The target is a Clostridium protein annotated as thiol-disulfide isomerase and thioredoxin.

Target sequence: MVKLNSLQEIEEYIKSNDISFLYFGNETCGVCTALLPKIIEILKRYPNIKMAYIEIDDVKLAMERYSIFTIPVILLYVEGKETIREARFISVNDVEEKLKRISTIYK

Starting nanobody, numbered sequentially along the chain: QVQLVESGGGLVQAGGSLRLSCAASGFTVRGQLLAWYRQAPGKEREWVAAIRVSGDRTKYADSVKGRFTISRDNAKNTVYLQMNSLKPEDTAVYYCYVLAGREYWGQGTQVTVSA

A model of the two together, with the target as the first chain:
Amino acid sequence: MVKLNSLQEIEEYIKSNDISFLYFGNETCGVCTALLPKIIEILKRYPNIKMAYIEIDDVKLAMERYSIFTIPVILLYVEGKETIREARFISVNDVEEKLKRISTIYK
Amino acid sequence: QVQLVESGGGLVQAGGSLRLSCAASGFTVRGQLLAWYRQAPGKEREWVAAIRVSGDRTKYADSVKGRFTISRDNAKNTVYLQMNSLKPEDTAVYYCYVLAGREYWGQGTQVTVSA
Repeated sequence: MVKLNSLQEIEEYIKSNDISFLYFGNETCGVCTALLPKIIEILKRYPNIKMAYIEIDDVKLAMERYSIFTIPVILLYVEGKETIREARFISVNDVEEKLKRISTIYK
Repeated sequence: QVQLVESGGGLVQAGGSLRLSCAASGFTVRGQLLAWYRQAPGKEREWVAAIRVSGDRTKYADSVKGRFTISRDNAKNTVYLQMNSLKPEDTAVYYCYVLAGREYWGQGTQVTVSA
């Protein structure tokens, strides 16, 4: 799992991949730590979707830059554009259905 | 309020043509990932065609490549699917799909291709 540690790394990750899956959380957030393993397992099935993790306390400027007001937040970038934003009560099944549809288009 | 309204489906003989339209309201189609999906009875919904976010790149499922054309008209805020050389296996409900902060689906339009 790729961890991004700065705004520059996040921006470059988005630019260098057709589809970037960004997971914003922290290690003290129980919802974040419970959800993350399930998301990692899902992303194994979609290798054209490039997952990265952001520890928000290590990249506090990302809160303003990406409008992160709660955690966890999932942002999906497609060709440099934010196309999905999931926050707070994230359904793993709903996330996977969206990833499957988008992955198919970008194979 | 966001809406996608499909039209243009119907009954057509094999070898015929149909043009599907998907009128969008509540957001603009410009710069969005736009697609058509279809679902035949007893099958999972499958992807048919897309216009990528970059706007000029179109993609097609192998089963429809060369026969179907996806397009958009930004002034009318509408997505089209021109379907030529239709086959009975193209029979399905066709759904407009837009990815714009979330997924939006139309209610679907029936296409039936008779032998």

All structures and effects described here come from computation, and none from binding measurements.

## Arg52 and Glu103

What happens when the nanobody's Arg52 changes to Val in CDR2, and Glu103 to Tyr in CDR3? The pair is predicted to be severely damaging. In the baseline, Arg52 rests against target Glu79 and Tyr106, while Glu103 touches target Lys98 and forms a salt bridge with target Arg101. The mutant has no reliable docked structure, and either substitution could be responsible.

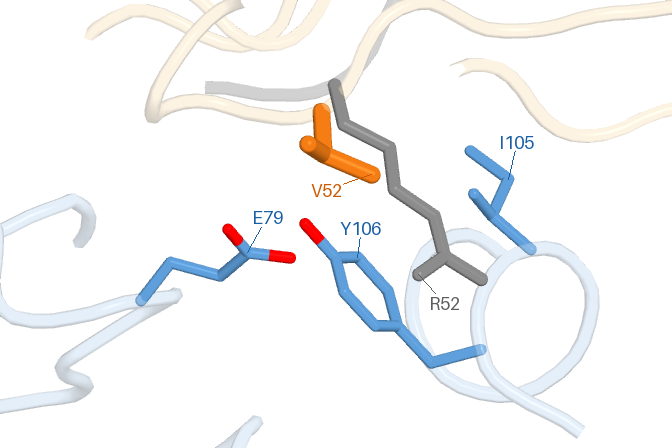
Arg52 to Val, with the old side chain in gray, the new one in orange, and target Glu79, Ile105 and Tyr106 in blue. These views use one predicted model apiece and draw its polar contacts as dashes; a bond that most other predictions lack is treated as absent in the text.

## Leu33

How does Leu33 to Thr fare in CDR1? It is predicted to impair binding. Thr keeps Leu's contacts with target Ile105 and Tyr106 and adds a hydrogen bond to Tyr106. However, binder Trp47 loses touch with target Ile105, and binder Val53 with target Lys81. The new bond apparently cannot make up for looser packing.

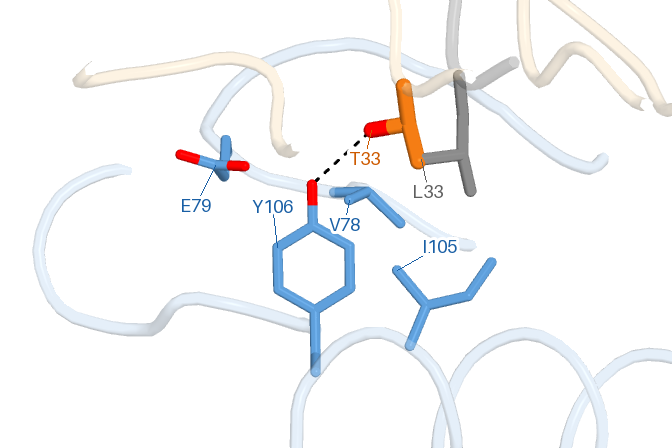
Leu33 to Thr, with target Val78, Glu79, Ile105 and Tyr106.

## Glu103

What does Glu103 to Gln do? This substitution is expected to hurt, and the mutant's placement becomes uncertain. Gln has nearly the same shape as Glu but no charge, which suggests that the salt bridge to target Arg101 matters.

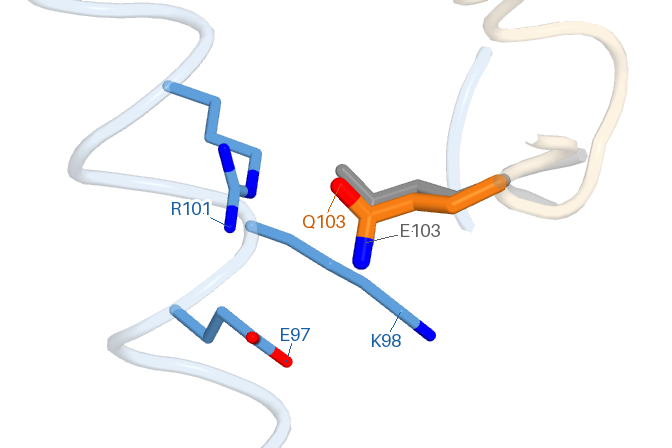
Glu103 to Gln, with target Glu97, Lys98 and Arg101.

## Ser54 and Leu99

What about Ser54 to Asn in CDR2, together with Leu99 to Tyr in CDR3? Binding is predicted to diminish sharply, with no clear docking mode. Ser54 hydrogen-bonds to target Glu79, and Leu99 nestles against target Thr83, Ile84 and Ile102. Tyr may be too bulky for that spot, though the two effects cannot be separated.

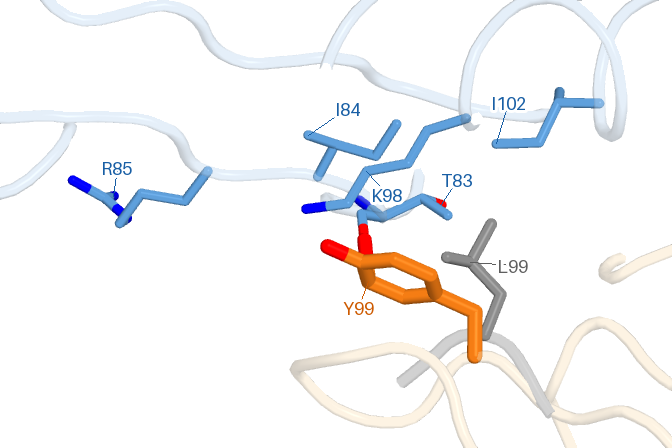
Leu99 to Tyr, with target Thr83, Ile84, Arg85, Lys98 and Ile102.

## Ala35

How does the design respond to Ala35 to Arg in CDR1? The substitution is predicted to be highly damaging. Ala35 only grazes target Ile105, and with Arg the complex cannot be modelled with confidence. A long, charged side chain probably has no room beside this hydrophobic part of the target helix.

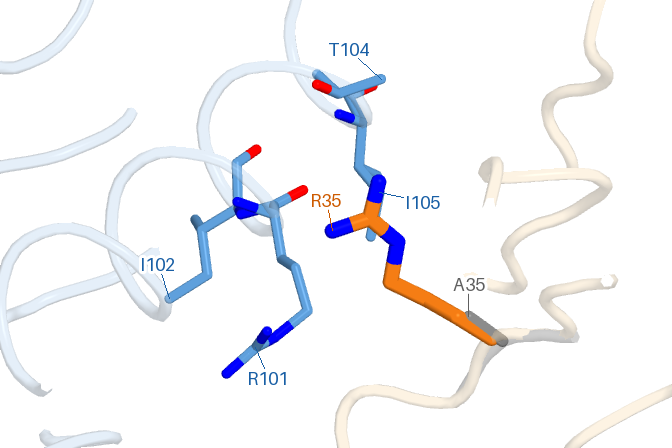
Ala35 to Arg, overlaid on the earlier design's pose, with target Arg101, Ile102, Thr104 and Ile105.

## Gln32 and Tyr97

What follows from Gln32 to Tyr in CDR1 and Tyr97 to Asp in CDR3? Together they are expected to hurt badly. Gln32 merely brushes target Lys81, and Tyr97 does the same with target Arg101 and Ile102. Such light contacts do not explain why the mutant lacks a dependable pose.

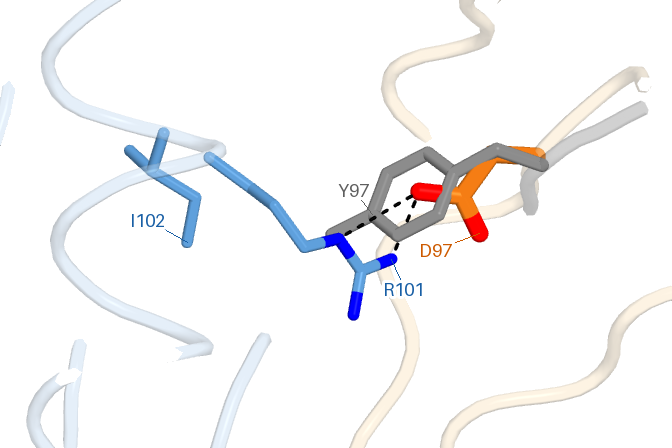
Tyr97 to Asp, with target Arg101 and Ile102.

## Ser54 and Glu103

What is the effect of Ser54 to Ile with Glu103 to Leu? The combination is predicted to impair binding greatly, and no convincing complex emerges. These hydrocarbon side chains can reproduce neither the Ser hydrogen bond to target Glu79 nor the Glu salt bridge to target Arg101.

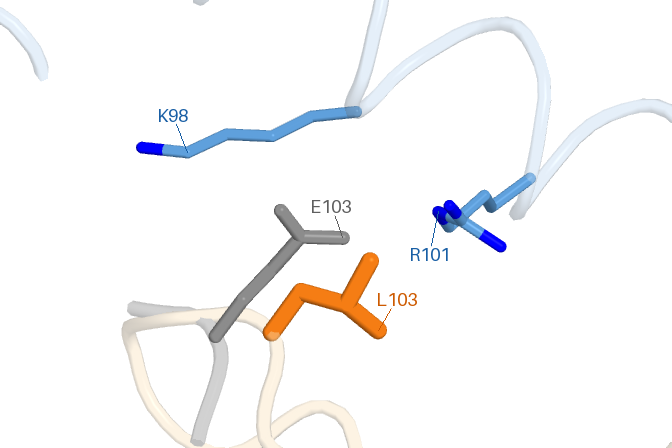
Glu103 to Leu, with target Lys98 and Arg101.

## Ala50 and Arg52

How do Ala50 to Tyr and Arg52 to Tyr work out in CDR2? A steep drop in binding is predicted. Ala50 lies against target Ile105, with Arg52 nearby on target Tyr106. Two aromatic rings may crowd this end of the helix, but the mutant's pose is too uncertain to tell.

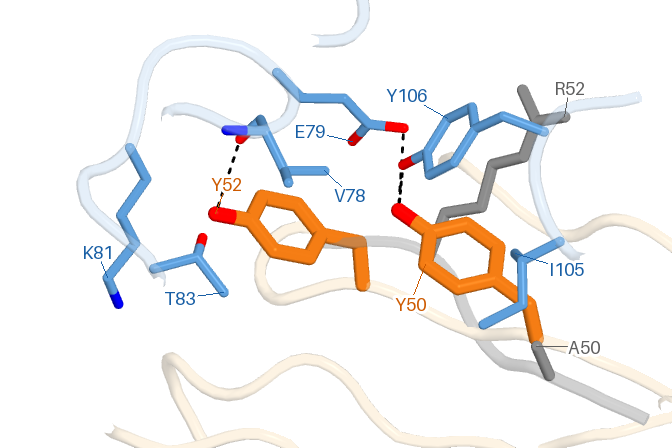
Ala50 to Tyr and Arg52 to Tyr, with target Val78, Glu79, Lys81, Thr83, Ile105 and Tyr106.

## Gly31

Does Gly31 to Lys in CDR1 make a difference? It is predicted to be tolerated, scoring about level with the baseline, and is not carried forward. Both residues hydrogen-bond to target Lys81 through their backbone, so the side chain may matter little.

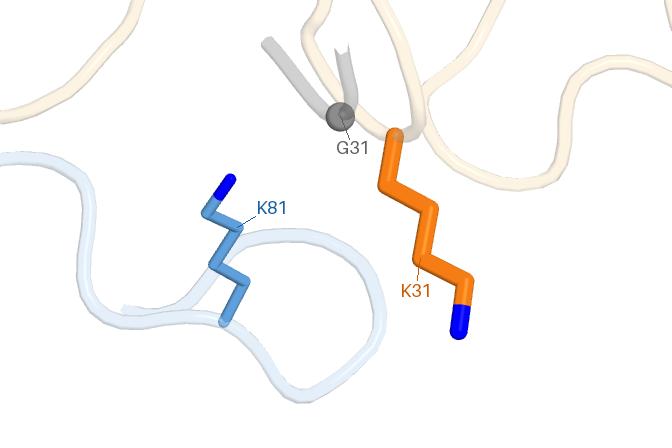
Gly31 to Lys, with target Lys81.

## Gln32 and Tyr97, another pairing

What if Gln32 changes to Asp, and Tyr97 to Phe? This mutant is predicted to be very damaging, and its docking is unresolved. Asp adds a charge, while Phe just removes a hydroxyl. The faint original contacts, with target Lys81, Arg101 and Ile102, again offer no explanation.

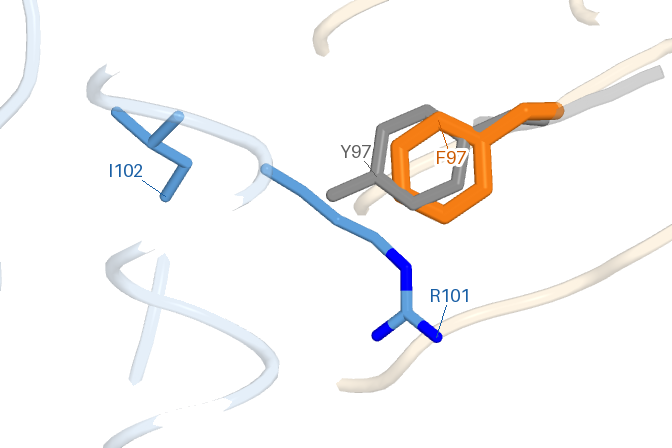
Tyr97 to Phe, with target Arg101 and Ile102.

## Ala50 and Tyr97

Where do Ala50 to Ile and Tyr97 to Lys lead? They are predicted to diminish binding severely, leaving no trustworthy pose. Ile adds bulk where Ala already meets target Ile105, and Lys brings a positive charge near target Arg101. Crowding and repulsion are both plausible causes.

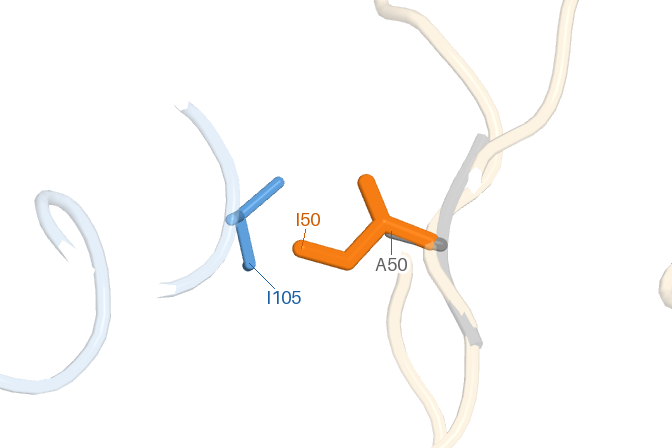
Ala50 to Ile, overlaid on the earlier design's pose, with target Ile105.

## Arg52 and Glu103, another pairing

What comes of Arg52 to Asn with Glu103 to Pro? The pair is expected to hurt a great deal, and the binder's position is left in doubt. Asn has less reach than Arg toward target Glu79 and Tyr106. Pro cannot form the salt bridge to target Arg101 and may also distort CDR3.

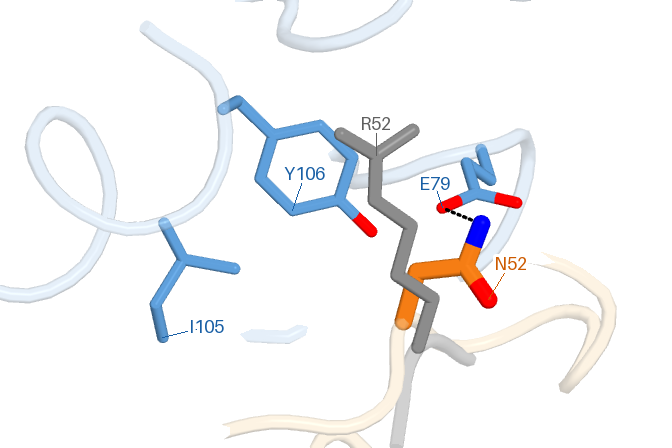
Arg52 to Asn, with target Glu79, Ile105 and Tyr106.

## Glu103 revisited

How does Glu103 to Val do? It is predicted to impair binding heavily, more so than Gln, and yields no credible complex. Val lacks both the charge that pairs with target Arg101 and the length that likely helps Glu lie along target Lys98.

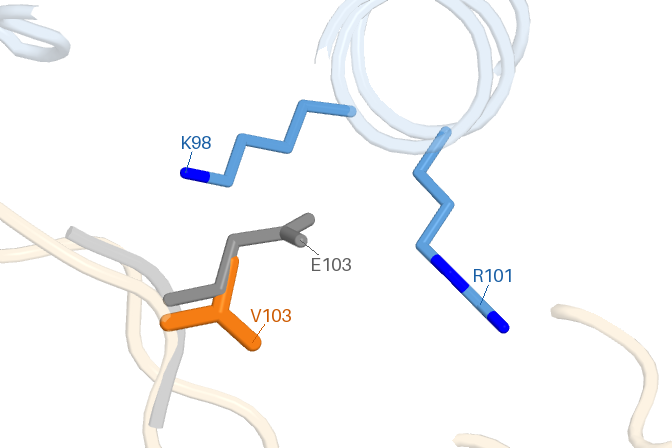
Glu103 to Val, with target Lys98 and Arg101.

## Arg52 and Ser54

What do Arg52 to Leu and Ser54 to Lys do together? They are predicted to improve binding, and this mutant becomes the baseline. Leu52 keeps the contact with target Tyr106 but gives up the one with target Glu79. Lys54 lies against Glu79 and makes a backbone hydrogen bond with it, where Ser offered a hydrogen bond alone. A positive charge may suit this acidic neighbor, though neither substitution can be credited individually.

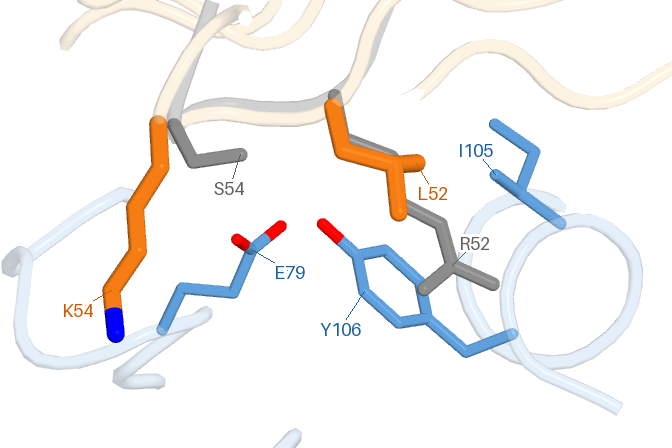
Arg52 to Leu and Ser54 to Lys, with target Glu79, Ile105 and Tyr106.

## Val53

How does Val53 to Thr affect CDR2? It is expected to hurt. Thr retains Val's packing and backbone hydrogen bond with target Glu79 and adds a second hydrogen bond, while binder Leu52 gains contact there too. But packing against target Val78 and Lys81 disappears, as does a hydrogen bond from binder Lys59 to the backbone of target Lys107. Nonpolar contact seems the more valuable here.

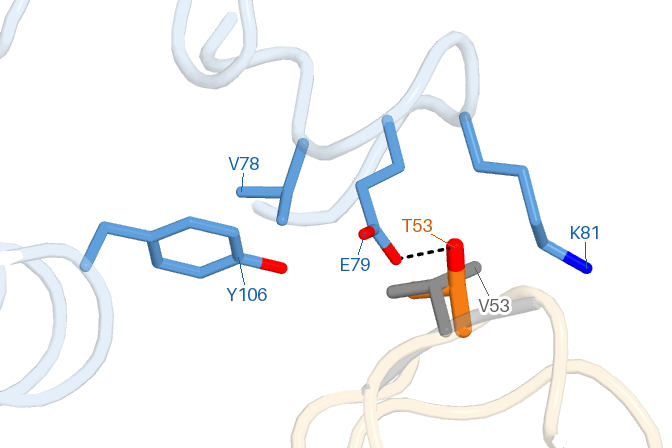
Val53 to Thr, with target Val78, Glu79, Lys81 and Tyr106.

## Gly31 and Glu103

What happens with Gly31 to Gln plus Glu103 to Trp? The pair is predicted to be damaging. Gln31 preserves the backbone bond to target Lys81. Trp103 spreads over target Lys98, Arg101, Ile102 and Ile105 and hydrogen-bonds to the Lys98 backbone, but forfeits the salt bridge.

Elsewhere, binder Val53 and Tyr97 gain contacts. Target Arg101, however, loses its backbone bond with binder Tyr37 and its packing with binder Trp105, and binder Asp56 approaches the like-charged target Glu79. These costs may outweigh the added surface.

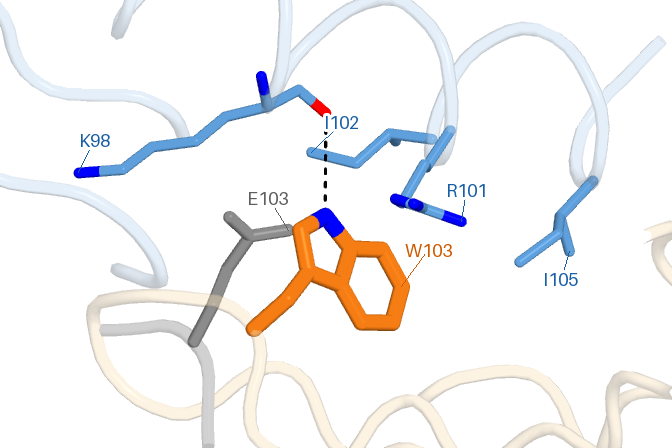
Glu103 to Trp, with target Lys98, Arg101, Ile102 and Ile105.

## Leu52 and Val53

What about Leu52 to Lys with Val53 to Ile? This mutant is predicted to boost binding and takes over as the baseline. Lys52 still leans on target Tyr106. Ile53 still touches target Val78, Glu79 and Lys81 and keeps the backbone bond to Glu79. The unchanged contacts do not explain the gain, although Ile might fill the space better, or Lys might benefit from the nearby acid.

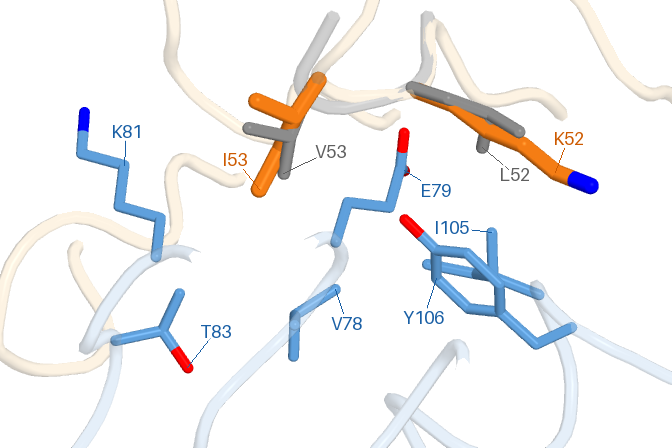
Leu52 to Lys and Val53 to Ile, with target Val78, Glu79, Lys81, Thr83, Ile105 and Tyr106.

## Arg57 and Lys59

How do Arg57 to Tyr and Lys59 to Gln fare in CDR2? Binding is predicted to diminish. Arg57 forms a salt bridge with target Glu79, whereas Tyr makes no lasting contact. Lys59 hydrogen-bonds to the backbones of target Ile105 and Lys107, whereas the shorter Gln only skims Ile105. Both losses could contribute.

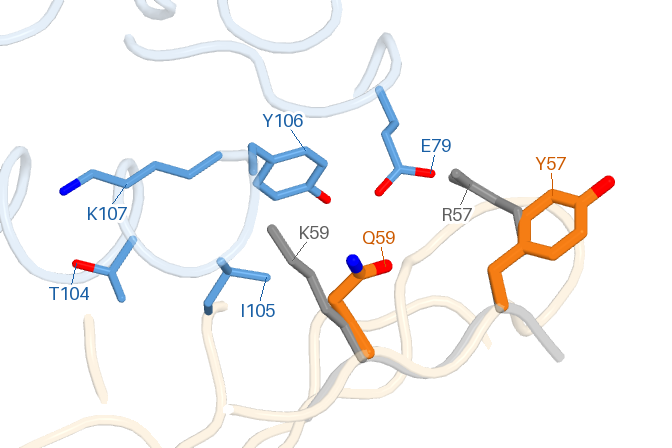
Arg57 to Tyr and Lys59 to Gln, with target Glu79, Thr104, Ile105, Tyr106 and Lys107.

## Gly101

What does Gly101 to His do in CDR3? It is predicted to be advantageous and is kept. Gly pairs backbone to backbone with target Thr83, while His only lightly touches target Glu82, Thr83 and Ile84, and binder Leu99 loses contact with Ile84. These changes do not account for the improvement, though in this mutant binder Arg102 makes a backbone bond with Thr83.

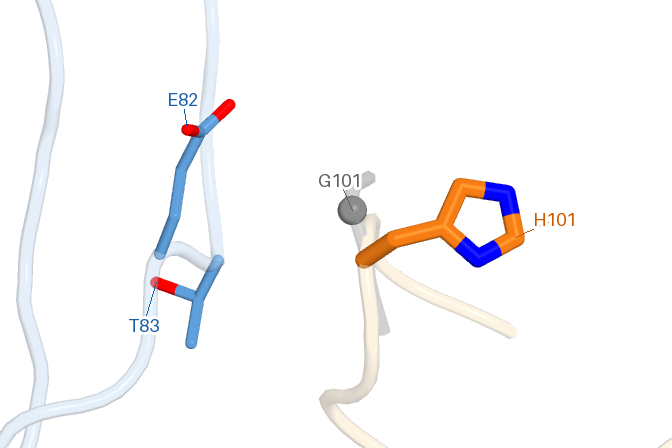
Gly101 to His, with target Glu82 and Thr83.

## The design and its interface

The best design overall has Lys52, Ile53, Lys54 and His101 in place of the starting residues. Its interface is modelled confidently, and it is predicted to bind far better than the starting nanobody.

Final sequence: QVQLVESGGGLVQAGGSLRLSCAASGFTVRGQLLAWYRQAPGKEREWVAAIKIKGDRTKYADSVKGRFTISRDNAKNTVYLQMNSLKPEDTAVYYCYVLAHREYWGQGTQVTVSA

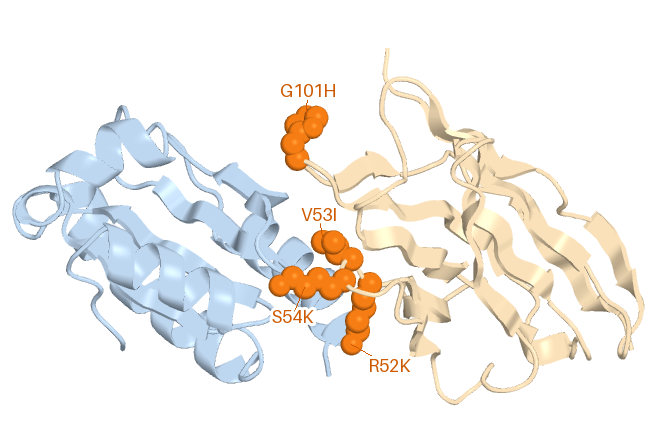
The whole final complex, with the target in pale blue, the binder in pale orange, and side chains that differ from the start as orange spheres.

Along the target helix, the predictions favor nonpolar packing on Ile105 and Tyr106, supplied by binder Leu33, Trp47 and a small Ala50, with a long side chain such as Lys at 52. They also favor an acid at binder position 103 to pair with target Arg101, which binder Tyr37 and Trp105 also contact. Binder Glu44 adds a salt bridge to target Lys100.

Around target Glu79, the predictions favor basic residues at binder positions 54 and 57, with a branched hydrophobe at 53 reaching target Val78 and Lys81. Binder Lys59 holds the target's terminal backbone, while Leu99 and the CDR3 backbone engage target Thr83.

The changes to avoid, on these predictions, are replacing Glu103, putting Arg at 35, and trading hydrophobic packing at 33 or 53 for a hydrogen bond. Substitutions at 32, 50, 97 and 99 also warrant caution, though they were tested only in pairs.